# A nanobody against the loops and strands of an acyltransferase

The surface covered by this nanobody was a patch of loops and neighbouring strands on an acyltransferase. It offered an exposed tryptophan, several isoleucines, a few small polar side chains and an acidic stretch near the C terminus.

Target sequence, possibly a single domain of the enzyme: MDHEAHGIKPDETRQLGEIGKAIIGKNAWVGNNVTILKNSEIGDNSIVATGSVVTGKFPANFIIGGIPANFIEEV

Starting nanobody (VHH, 120 residues): EVQLVESGGGLVQPGGSLRLSCAASGFTSSFNIRAWFRQAPGKEREFVAESFNGGNTFYGASVVGRFTMSRDDSKNTVYLQMNSLRAEDTAVYYCAAVDLGEVRGSYQYWGQGTLVTVSS

Structure prediction before any mutation:
């Protein structure tokens, strides 16, 4: 993974690989060293734990994390 | 303004334990992300642990299984229990925070640091 998605608020160490886009919701927080794969969606106000690999589509107002990222708790 | 004050650093023998504290004030919301980072001389700052409001905690690979982060929301304080300490754990330890009631970005607030020395 060479580069990560560039949301307004995410940590600058994230990189997105080549190909499709990822959607990062408004006011989402993305931790350090997160990888967001193509066609992933992170809903508004959601939080991605440091070190996670996100694949898939997640709704608003959740904390997700892990490799691969899964639901952890509601915000 | 959010303020973070670390304490509990010191000199400890290899295999020993130490508990760090980080008292906080000034959050505008009850939702906040708390973390510990560390920086050894000549090295880049390294992620140690982060904790979310529900108590879920994530750890850096170098400390998983040895360090435990916890929260006491009644005191606005987080802790880092460090067990089985090794010489490579020697570093200045920083607590950090994100105030989720404000503009959401990377870790915006940092303490001044507390030195942990593991001496063989």
């Amino acid at each position: 993974m060479d580069h990560e998605a560039h949301g307004i608020k995410p940590d600058e160490t994230r990189q997105l690989g080549e190909i499709g886009k990822a959607i990062i919701g408004k006011n989402a927080w993305v931790g350090n060293n997160v990888t967001i794969l193509k066609n992933s969606e992170i809903g508004d106000n959601s939080i991605v734990a440091t070190g996670s690999v996100v694949t898939g589509k997640f709704p608003a107002n959740f904390i997700i994390g892990g490799i691969p990222a899964n639901f952890i708790e509601e915000v | 303004e959010v303020q973070l004050v670390e304490s509990g650093g010191g000199l400890v023998q290899p295999g020993g334990s130490l508990r760090l504290s980080c008292a906080a004030s000034g959050f505008t919301s009850s939702f906040n992300i708390r973390a510990w980072f560390r920086q050894a001389p000549g090295k880049e700052r390294e992620f140690v642990a982060e904790s979310f409001n529900g108590g879920n905690t994530f750890y850096g690979a170098s400390v998983v299984g040895r360090f435990t982060m916890s929260r006491d929301d009644s005191k606005n304080t987080v802790y880092l229990q460090m067990n089985s300490l090794r010489a490579e754990d020697t570093a200045v330890y920083y607590c950090a925070a994100v105030d989720l009631g404000e503009v959401r970005g990377s870790y915006q607030y940092w303490g001044q640091g507390t030195l942990v020395t593991v001496s063989s």

Residues are numbered sequentially along each chain, without an antibody numbering scheme. Structures and outcomes were computed rather than measured, with changes in binding reflecting how a structure prediction model rated each variant's interface. In each round, a script made substitutions in the best nanobody so far, called the working design.

At the start, binder Ile33 in CDR1 and Val98 and Tyr107 in CDR3 lay against target Trp29. In CDR2, binder Glu50 hydrogen-bonded to target Thr50, while binder Phe52 covered target Ile47, Ala49 and Ile63.

## CDR2 and the surroundings of target Trp29

Round 1 combined I33W, E50S, N53D and S106F, and was predicted to be strongly deleterious. The model could not place the variant with confidence. Binder Ile33 had rested on target Trp29 and Ile47, and binder Glu50 had bonded to both the side chain and backbone of target Thr50. Binder Asn53 and Ser106 had only grazed the target. Serine may have been too short to replace the glutamate, or the new rings too bulky.

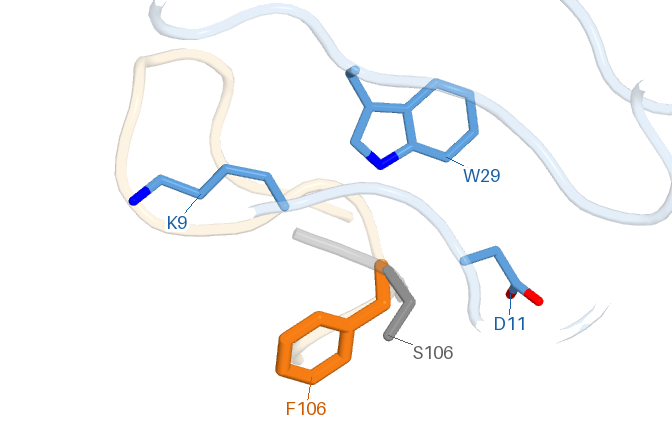
S106F near target Lys9, Asp11 and Trp29, with the variant laid onto the earlier pose, the old side chain in gray, the new one in orange and target residues in blue. In every panel, a dashed line is a polar contact in that particular model; only those that persist from model to model count as bonds in the text.

Round 2, with E50D, G54R and R104M, scored far below the working design and gave no reliable pose. Aspartate kept the charge of binder Glu50 but shortened its reach toward target Thr50. The other substitutions replaced binder Gly54, whose backbone had bonded to target Glu73, and binder Arg104, which had leaned on target Asn27.

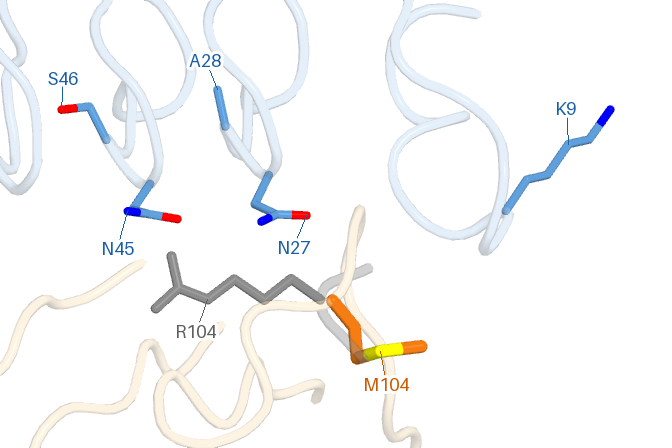
R104M near target Asn27 and Ala28.

In round 3, G54E, F58L, R104F and G105V together were predicted to be highly deleterious, and the binding mode became uncertain. Binder Phe58 had covered target Ala49, Gly65 and Ile72, and the backbone of binder Gly105 had bonded to target Trp29. A branched valine might have restricted that backbone, while a glutamate at binder position 54 might have been repelled by target Glu73.

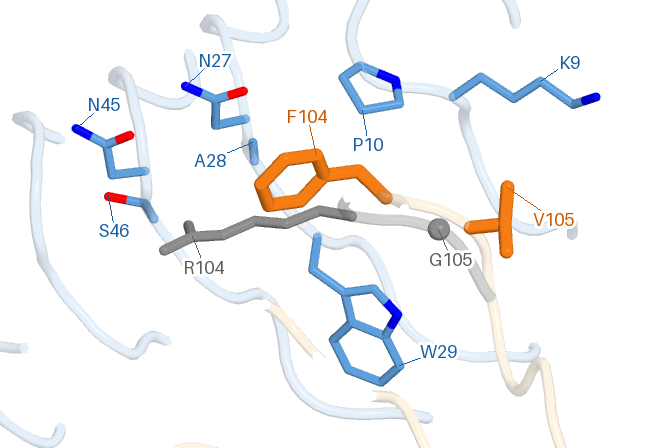
R104F and G105V near target Asn27, Ala28 and Trp29.

Round 4 introduced G54R, N56H, F58N and S106G, which scored above the starting nanobody and became the working design. Binder Arg54 lay along target Glu73, a suitable neighbour for a positive side chain, and bonded to the backbone of target Glu74. Binder His56 still rested on target Ile72, without the asparagine's bond to target Glu73. Binder Asn58 traded the phenylalanine's packing for a hydrogen bond to the backbone of target Thr50.

In CDR3, Gly106 formed a backbone hydrogen bond to target Trp29 and paired with the backbone of target Val30, where serine had made little contact. Removing the side chain plausibly let the loop come closer, although binder Leu100 left target Ile47. No single substitution could be credited with the gain.

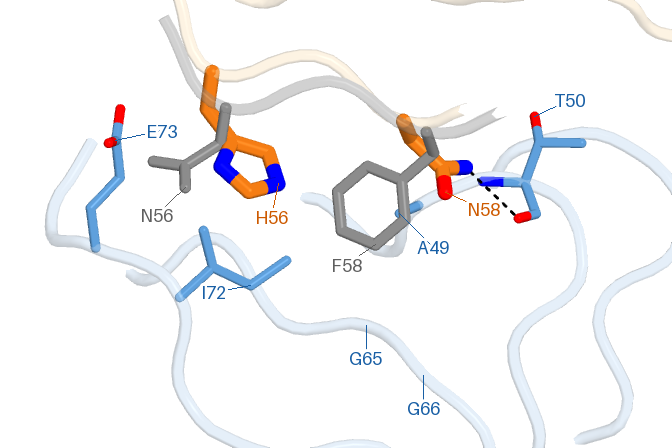
F58N and N56H near target Ala49, Thr50, Ile72 and Glu73.

For round 5, H56D, G105V, G106W and Y107F were predicted to be strongly deleterious, leaving no dependable pose. Tryptophan put a large ring where binder Gly106 had approached the target backbone, beside a new valine at the lightly contacting position 105. Binder Tyr107, on target Trp29, lost its hydroxyl, and a charged aspartate replaced the histidine on nonpolar target Ile72. Crowding in CDR3 was one possible cause.

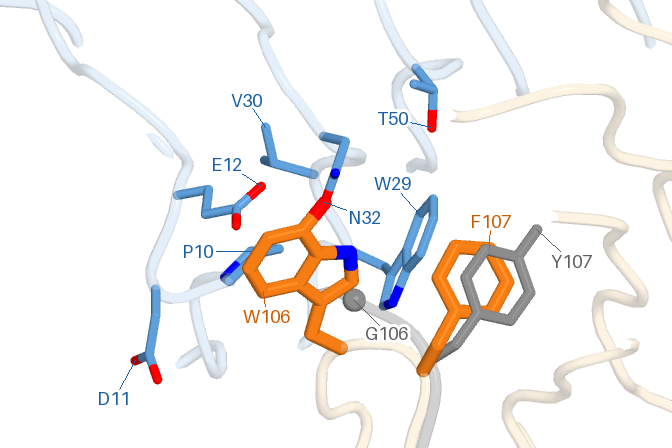
G106W and Y107F near target Trp29, Val30 and Asn32.

Round 6 paired R54Q with V98I and scored far below the working design. Binder Gln54 kept the arginine's contacts with target Glu73 and Glu74, and binder Ile98 still lay on target Trp29. Elsewhere, binder Leu100 regained target Ile47, but binder Phe31 lost target Val75 and binder Phe37 lost target Asn32. The local contacts did not explain so large a drop, though the lost charge or the extra bulk might have shifted the fit.

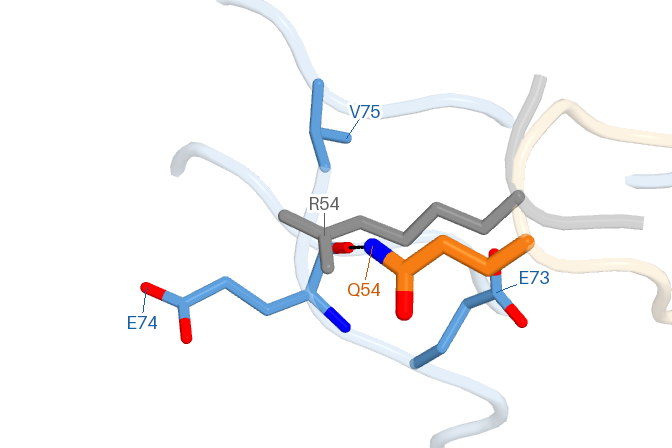
R54Q beside target Glu73, Glu74 and Val75.

## CDR3 along target Asn27 to Val30

Round 7 made L100I, R104L, G105A and G106L, a set predicted to be highly deleterious. Binder Leu100 had packed against target Trp29, which isoleucine only brushed. The backbone bonds from binder positions 104 and 106 to target Val30 disappeared, as did the bond from 106 to target Trp29. Binder Ala105 stayed as peripheral as the glycine. The new hydrophobic side chains apparently did not make up for the lost backbone pairing.

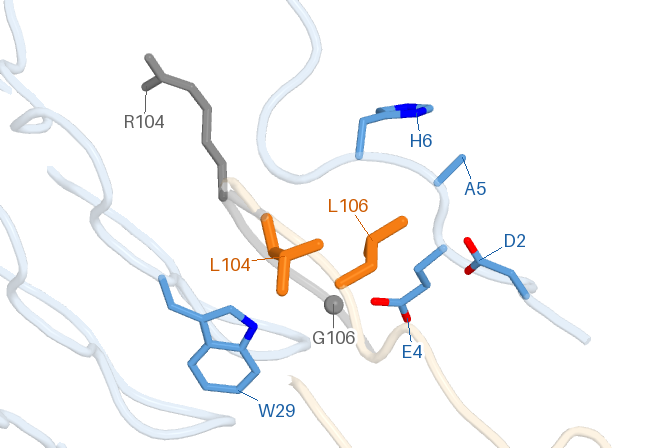
G106L and R104L near target His6 and Trp29, with the old binder laid onto the new pose.

In round 8, V103S and G105R were predicted to be beneficial, and both entered the working design. Binder position 103 made only glancing contact with target Trp29 before and after, as did position 105 with target Trp29 and Val30. The contacts did not account for the gain, although polar side chains may have suited these loosely held positions.

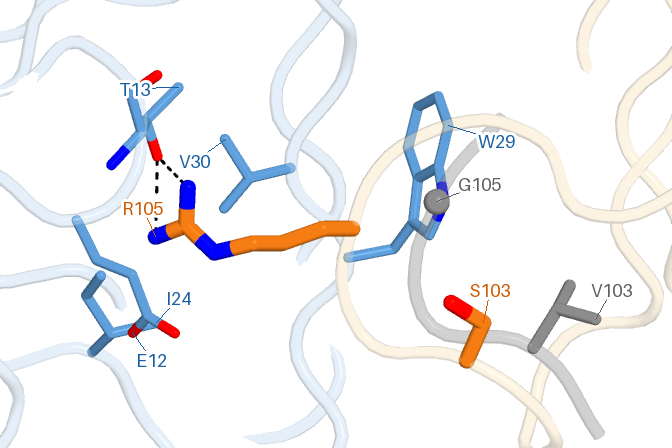
G105R and V103S near target Glu12, Trp29 and Val30.

Round 9 brought F52S, L100S and R105D, and scored far below the working design, with no trustworthy placement. Serines replaced binder Phe52, on target Ile47, Ala49 and Ile63, and binder Leu100, on target Trp29, probably leaving nonpolar surface uncovered. The lightly contacting binder position 105 also reversed its charge in the vicinity of target Glu12.

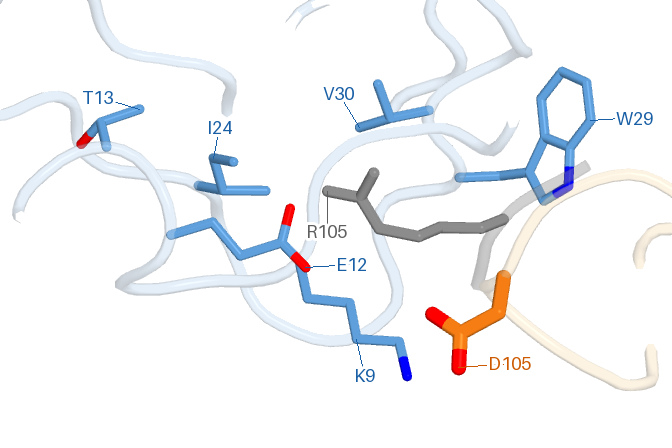
R105D near target Glu12, Trp29 and Val30.

With R34M, N53P and R105S, round 10 scored above the working design and replaced it. Binder position 34 in CDR1 had no persistent target contact with either side chain. Binder Pro53 just reached target Ile47, and binder Ser105 grazed target Glu12, Trp29 and Val30. Unchanged binder Asn58 gained packing against target Ala49. Proline may have steadied CDR2, but these small contact changes did not establish a cause.

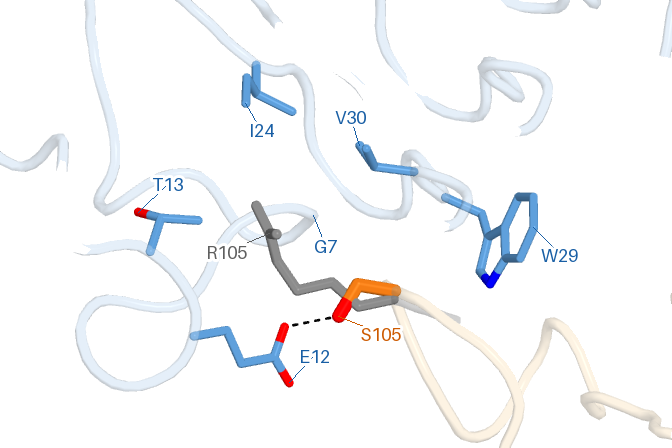
R105S near target Glu12, Trp29 and Val30.

Round 11 tested I33V, R104N and S105K, which were predicted to be neutral and were not kept. Binder Val33 still packed on target Trp29. Binder Asn104 lost the arginine's hydrogen bond and packing with target Asn27 but kept the backbone bond to target Val30. Binder Lys105 touched the target only lightly, including at Asp11 and Glu12. The Asn27 contact therefore seemed dispensable, at least in this combination.

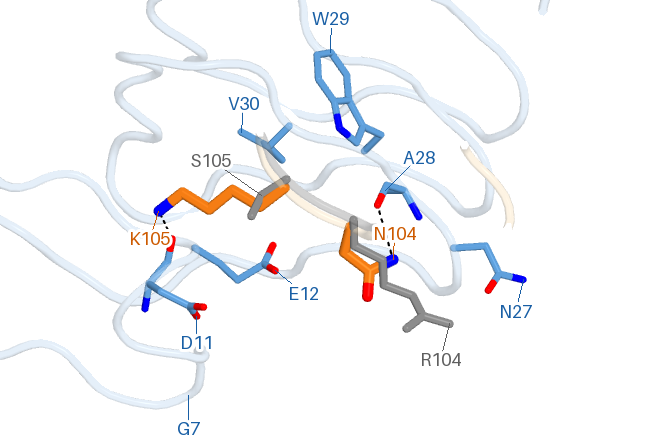
R104N and S105K near target Asp11, Glu12, Asn27 and Val30.

In round 12, R54K and S103R scored about level with the working design, which was retained. Binder Arg54 by then only skimmed target Glu73, Glu74 and Val75, whereas lysine bonded to the Glu74 backbone and rested on Val75. Binder position 103 remained at the fringe of target Trp29. The added contacts brought no predicted benefit.

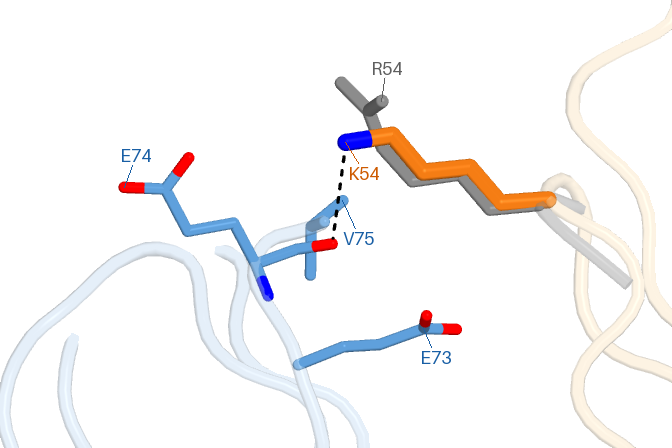
R54K beside target Glu73, Glu74 and Val75.

Round 13 combined P53K and R104K and was predicted to be deleterious. Binder Lys53 lost the proline's light touch on target Ile47. Binder Lys104 lost target Asn27 while keeping the backbone bond to target Val30. Asparagine had done the same in the neutral round 11, so suspicion fell on the loss of proline, although neither substitution was tested alone.

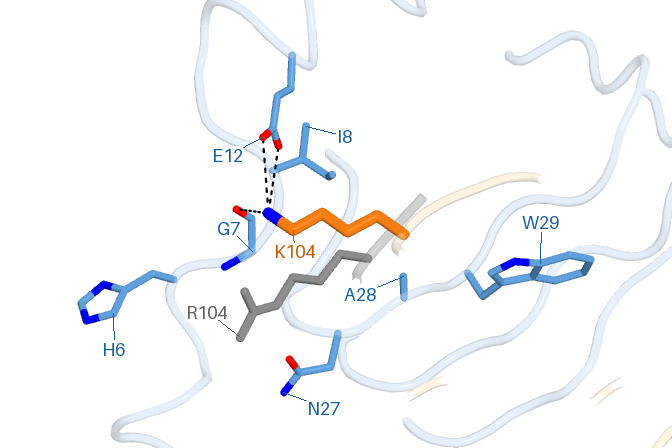
R104K near target Asn27, Ala28 and Trp29.

## The target Ile47 to Thr50 patch and its flanks

Round 14, carrying E50Q, F52Y, R104V and G106D, scored far below the working design and could not be placed reliably. Glutamine removed the charge of the binder glutamate that had bonded to target Thr50, and tyrosine added a hydroxyl to the ring on target Ile47, Ala49 and Ile63. Valine and aspartate replaced the two CDR3 residues paired with the backbone of target Val30. Disturbing several anchors at once left the cause open.

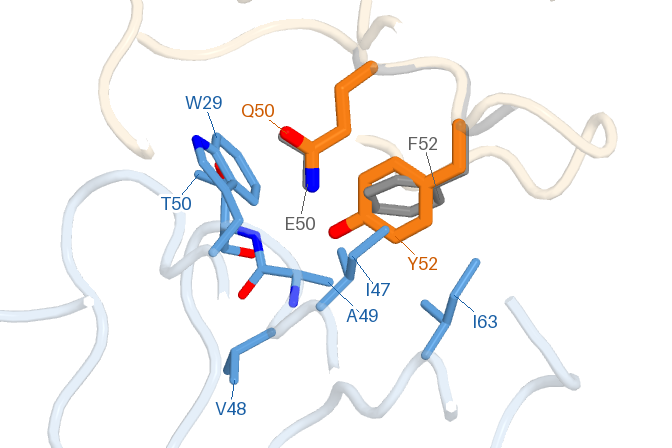
F52Y and E50Q near target Ile47, Ala49, Thr50 and Ile63, with the variant laid onto the earlier pose.

In round 15, G106A and Y107V were predicted to be strongly deleterious, and the pose was again unresolved. Alanine added a methyl group where the binder backbone had bonded to target Trp29 and Val30, and valine removed the aromatic ring that had lain on target Trp29. Either a tight fit at binder position 106 or lost packing at 107 could have explained the result.

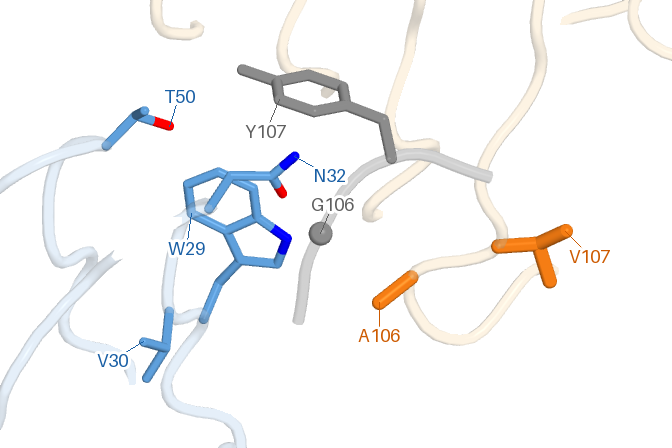
G106A and Y107V near target Trp29 and Val30, with the variant laid onto the earlier pose.

Round 16 introduced R54F, S105L and G106E, scoring far below the working design with no clear binding mode. Binder positions 54 and 105, both in light contact with the target, became hydrophobic. Glutamate replaced binder Gly106 against target Trp29 and Val30. Like the earlier replacements of this glycine, it may have obstructed the backbone pairing.

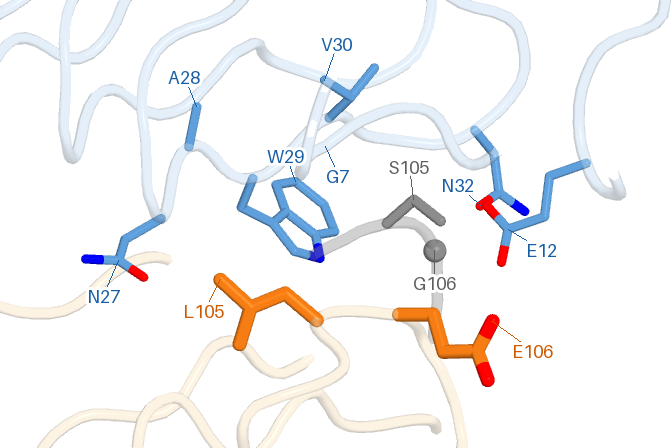
S105L and G106E near target Glu12, Trp29 and Val30, with the variant laid onto the earlier pose.

F52N and R54P, in round 17, were predicted to be highly deleterious. Binder Asn52 only brushed target Ile47 and Ile63 and lost target Ala49, all of which the phenylalanine had covered. Binder Pro54 settled against target Glu73, and binder Arg104 gained a bond to the backbone of target Gly25. These additions apparently could not offset the lost hydrophobic packing, though proline might also have strained CDR2.

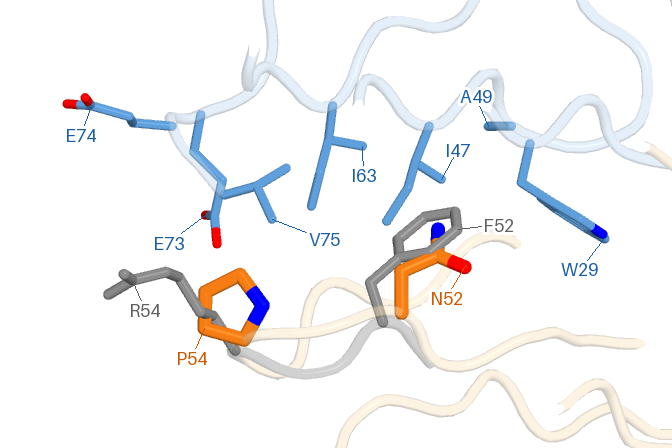
F52N and R54P near target Ile47, Ala49, Ile63 and Glu73.

Round 18 made F52G, R54Y and H56I, and scored far below the working design without a convincing pose. Glycine left no side chain to cover target Ile47, Ala49 and Ile63, a likely source of the drop. Tyrosine also removed the positive charge near target Glu73 and Glu74, and isoleucine replaced the binder histidine on target Ile72.

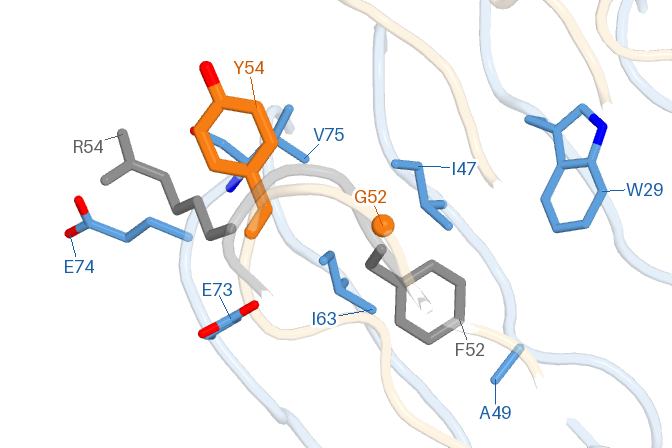
R54Y and F52G near target Ile47, Ile63, Glu73 and Glu74, with the variant laid onto the earlier pose.

Round 19 paired E50D with R54Y and was predicted to be strongly deleterious, with no secure placement. Binder Glu50 had bonded to and packed against target Thr50, while binder Arg54 had only skimmed target Glu73 to Val75. As in round 2, aspartate may have been too short, but a contribution from the tyrosine could not be excluded.

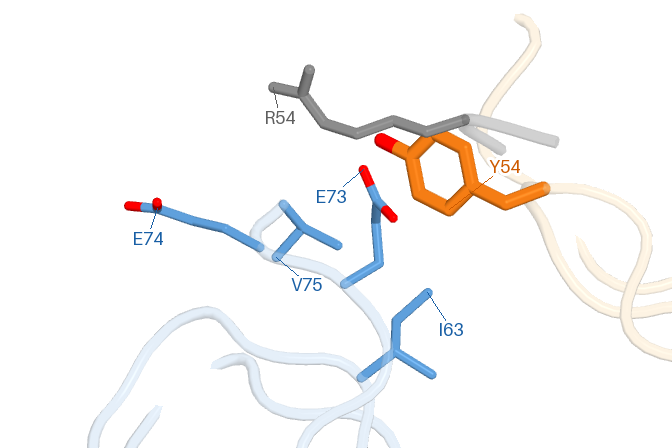
R54Y near target Glu73, Glu74 and Val75.

## The whole interface

The best design overall came from round 10. It scored far above the starting nanobody, had a confidently predicted interface, and carried R34M, N53P, G54R, N56H, F58N, V103S, G105S and S106G.

Final sequence: EVQLVESGGGLVQPGGSLRLSCAASGFTSSFNIMAWFRQAPGKEREFVAESFPRGHTNYGASVVGRFTMSRDDSKNTVYLQMNSLRAEDTAVYYCAAVDLGESRSGYQYWGQGTLVTVSS

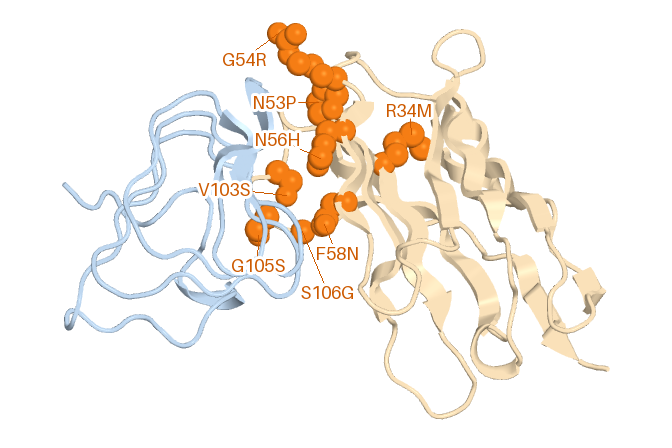
The final complex, with the target in pale blue, the binder in pale orange and side chains that differ from the start as orange spheres.

The predictions favored a binder that surrounded target Trp29 with nonpolar and aromatic side chains, here Ile33, Val98, Leu100 and Tyr107. They also favored CDR3 backbone pairing with target Val30 through binder positions 104 and 106, with glycine at 106. In CDR2, the preferred residues were Phe52 over target Ile47, Ala49 and Ile63, and the long, acidic Glu50 at target Thr50, supported by binder Asn58 and Phe47. Binder Phe31, Phe37 and His56 completed the footprint on target Val75, Asn32 and Ile72.

At the edges, the predictions favored arginine or lysine at binder position 54, near the target's glutamates, and possibly proline at 53. Serine or a basic residue was tolerated at 103 and 105. The changes to avoid were replacing binder Glu50 or Phe52, restoring a side chain at 106, and putting hydrophobic or acidic residues at 105. Every variant with one of these changes scored far lower, although each carried other substitutions too, so the preferences remain inferences from combined changes.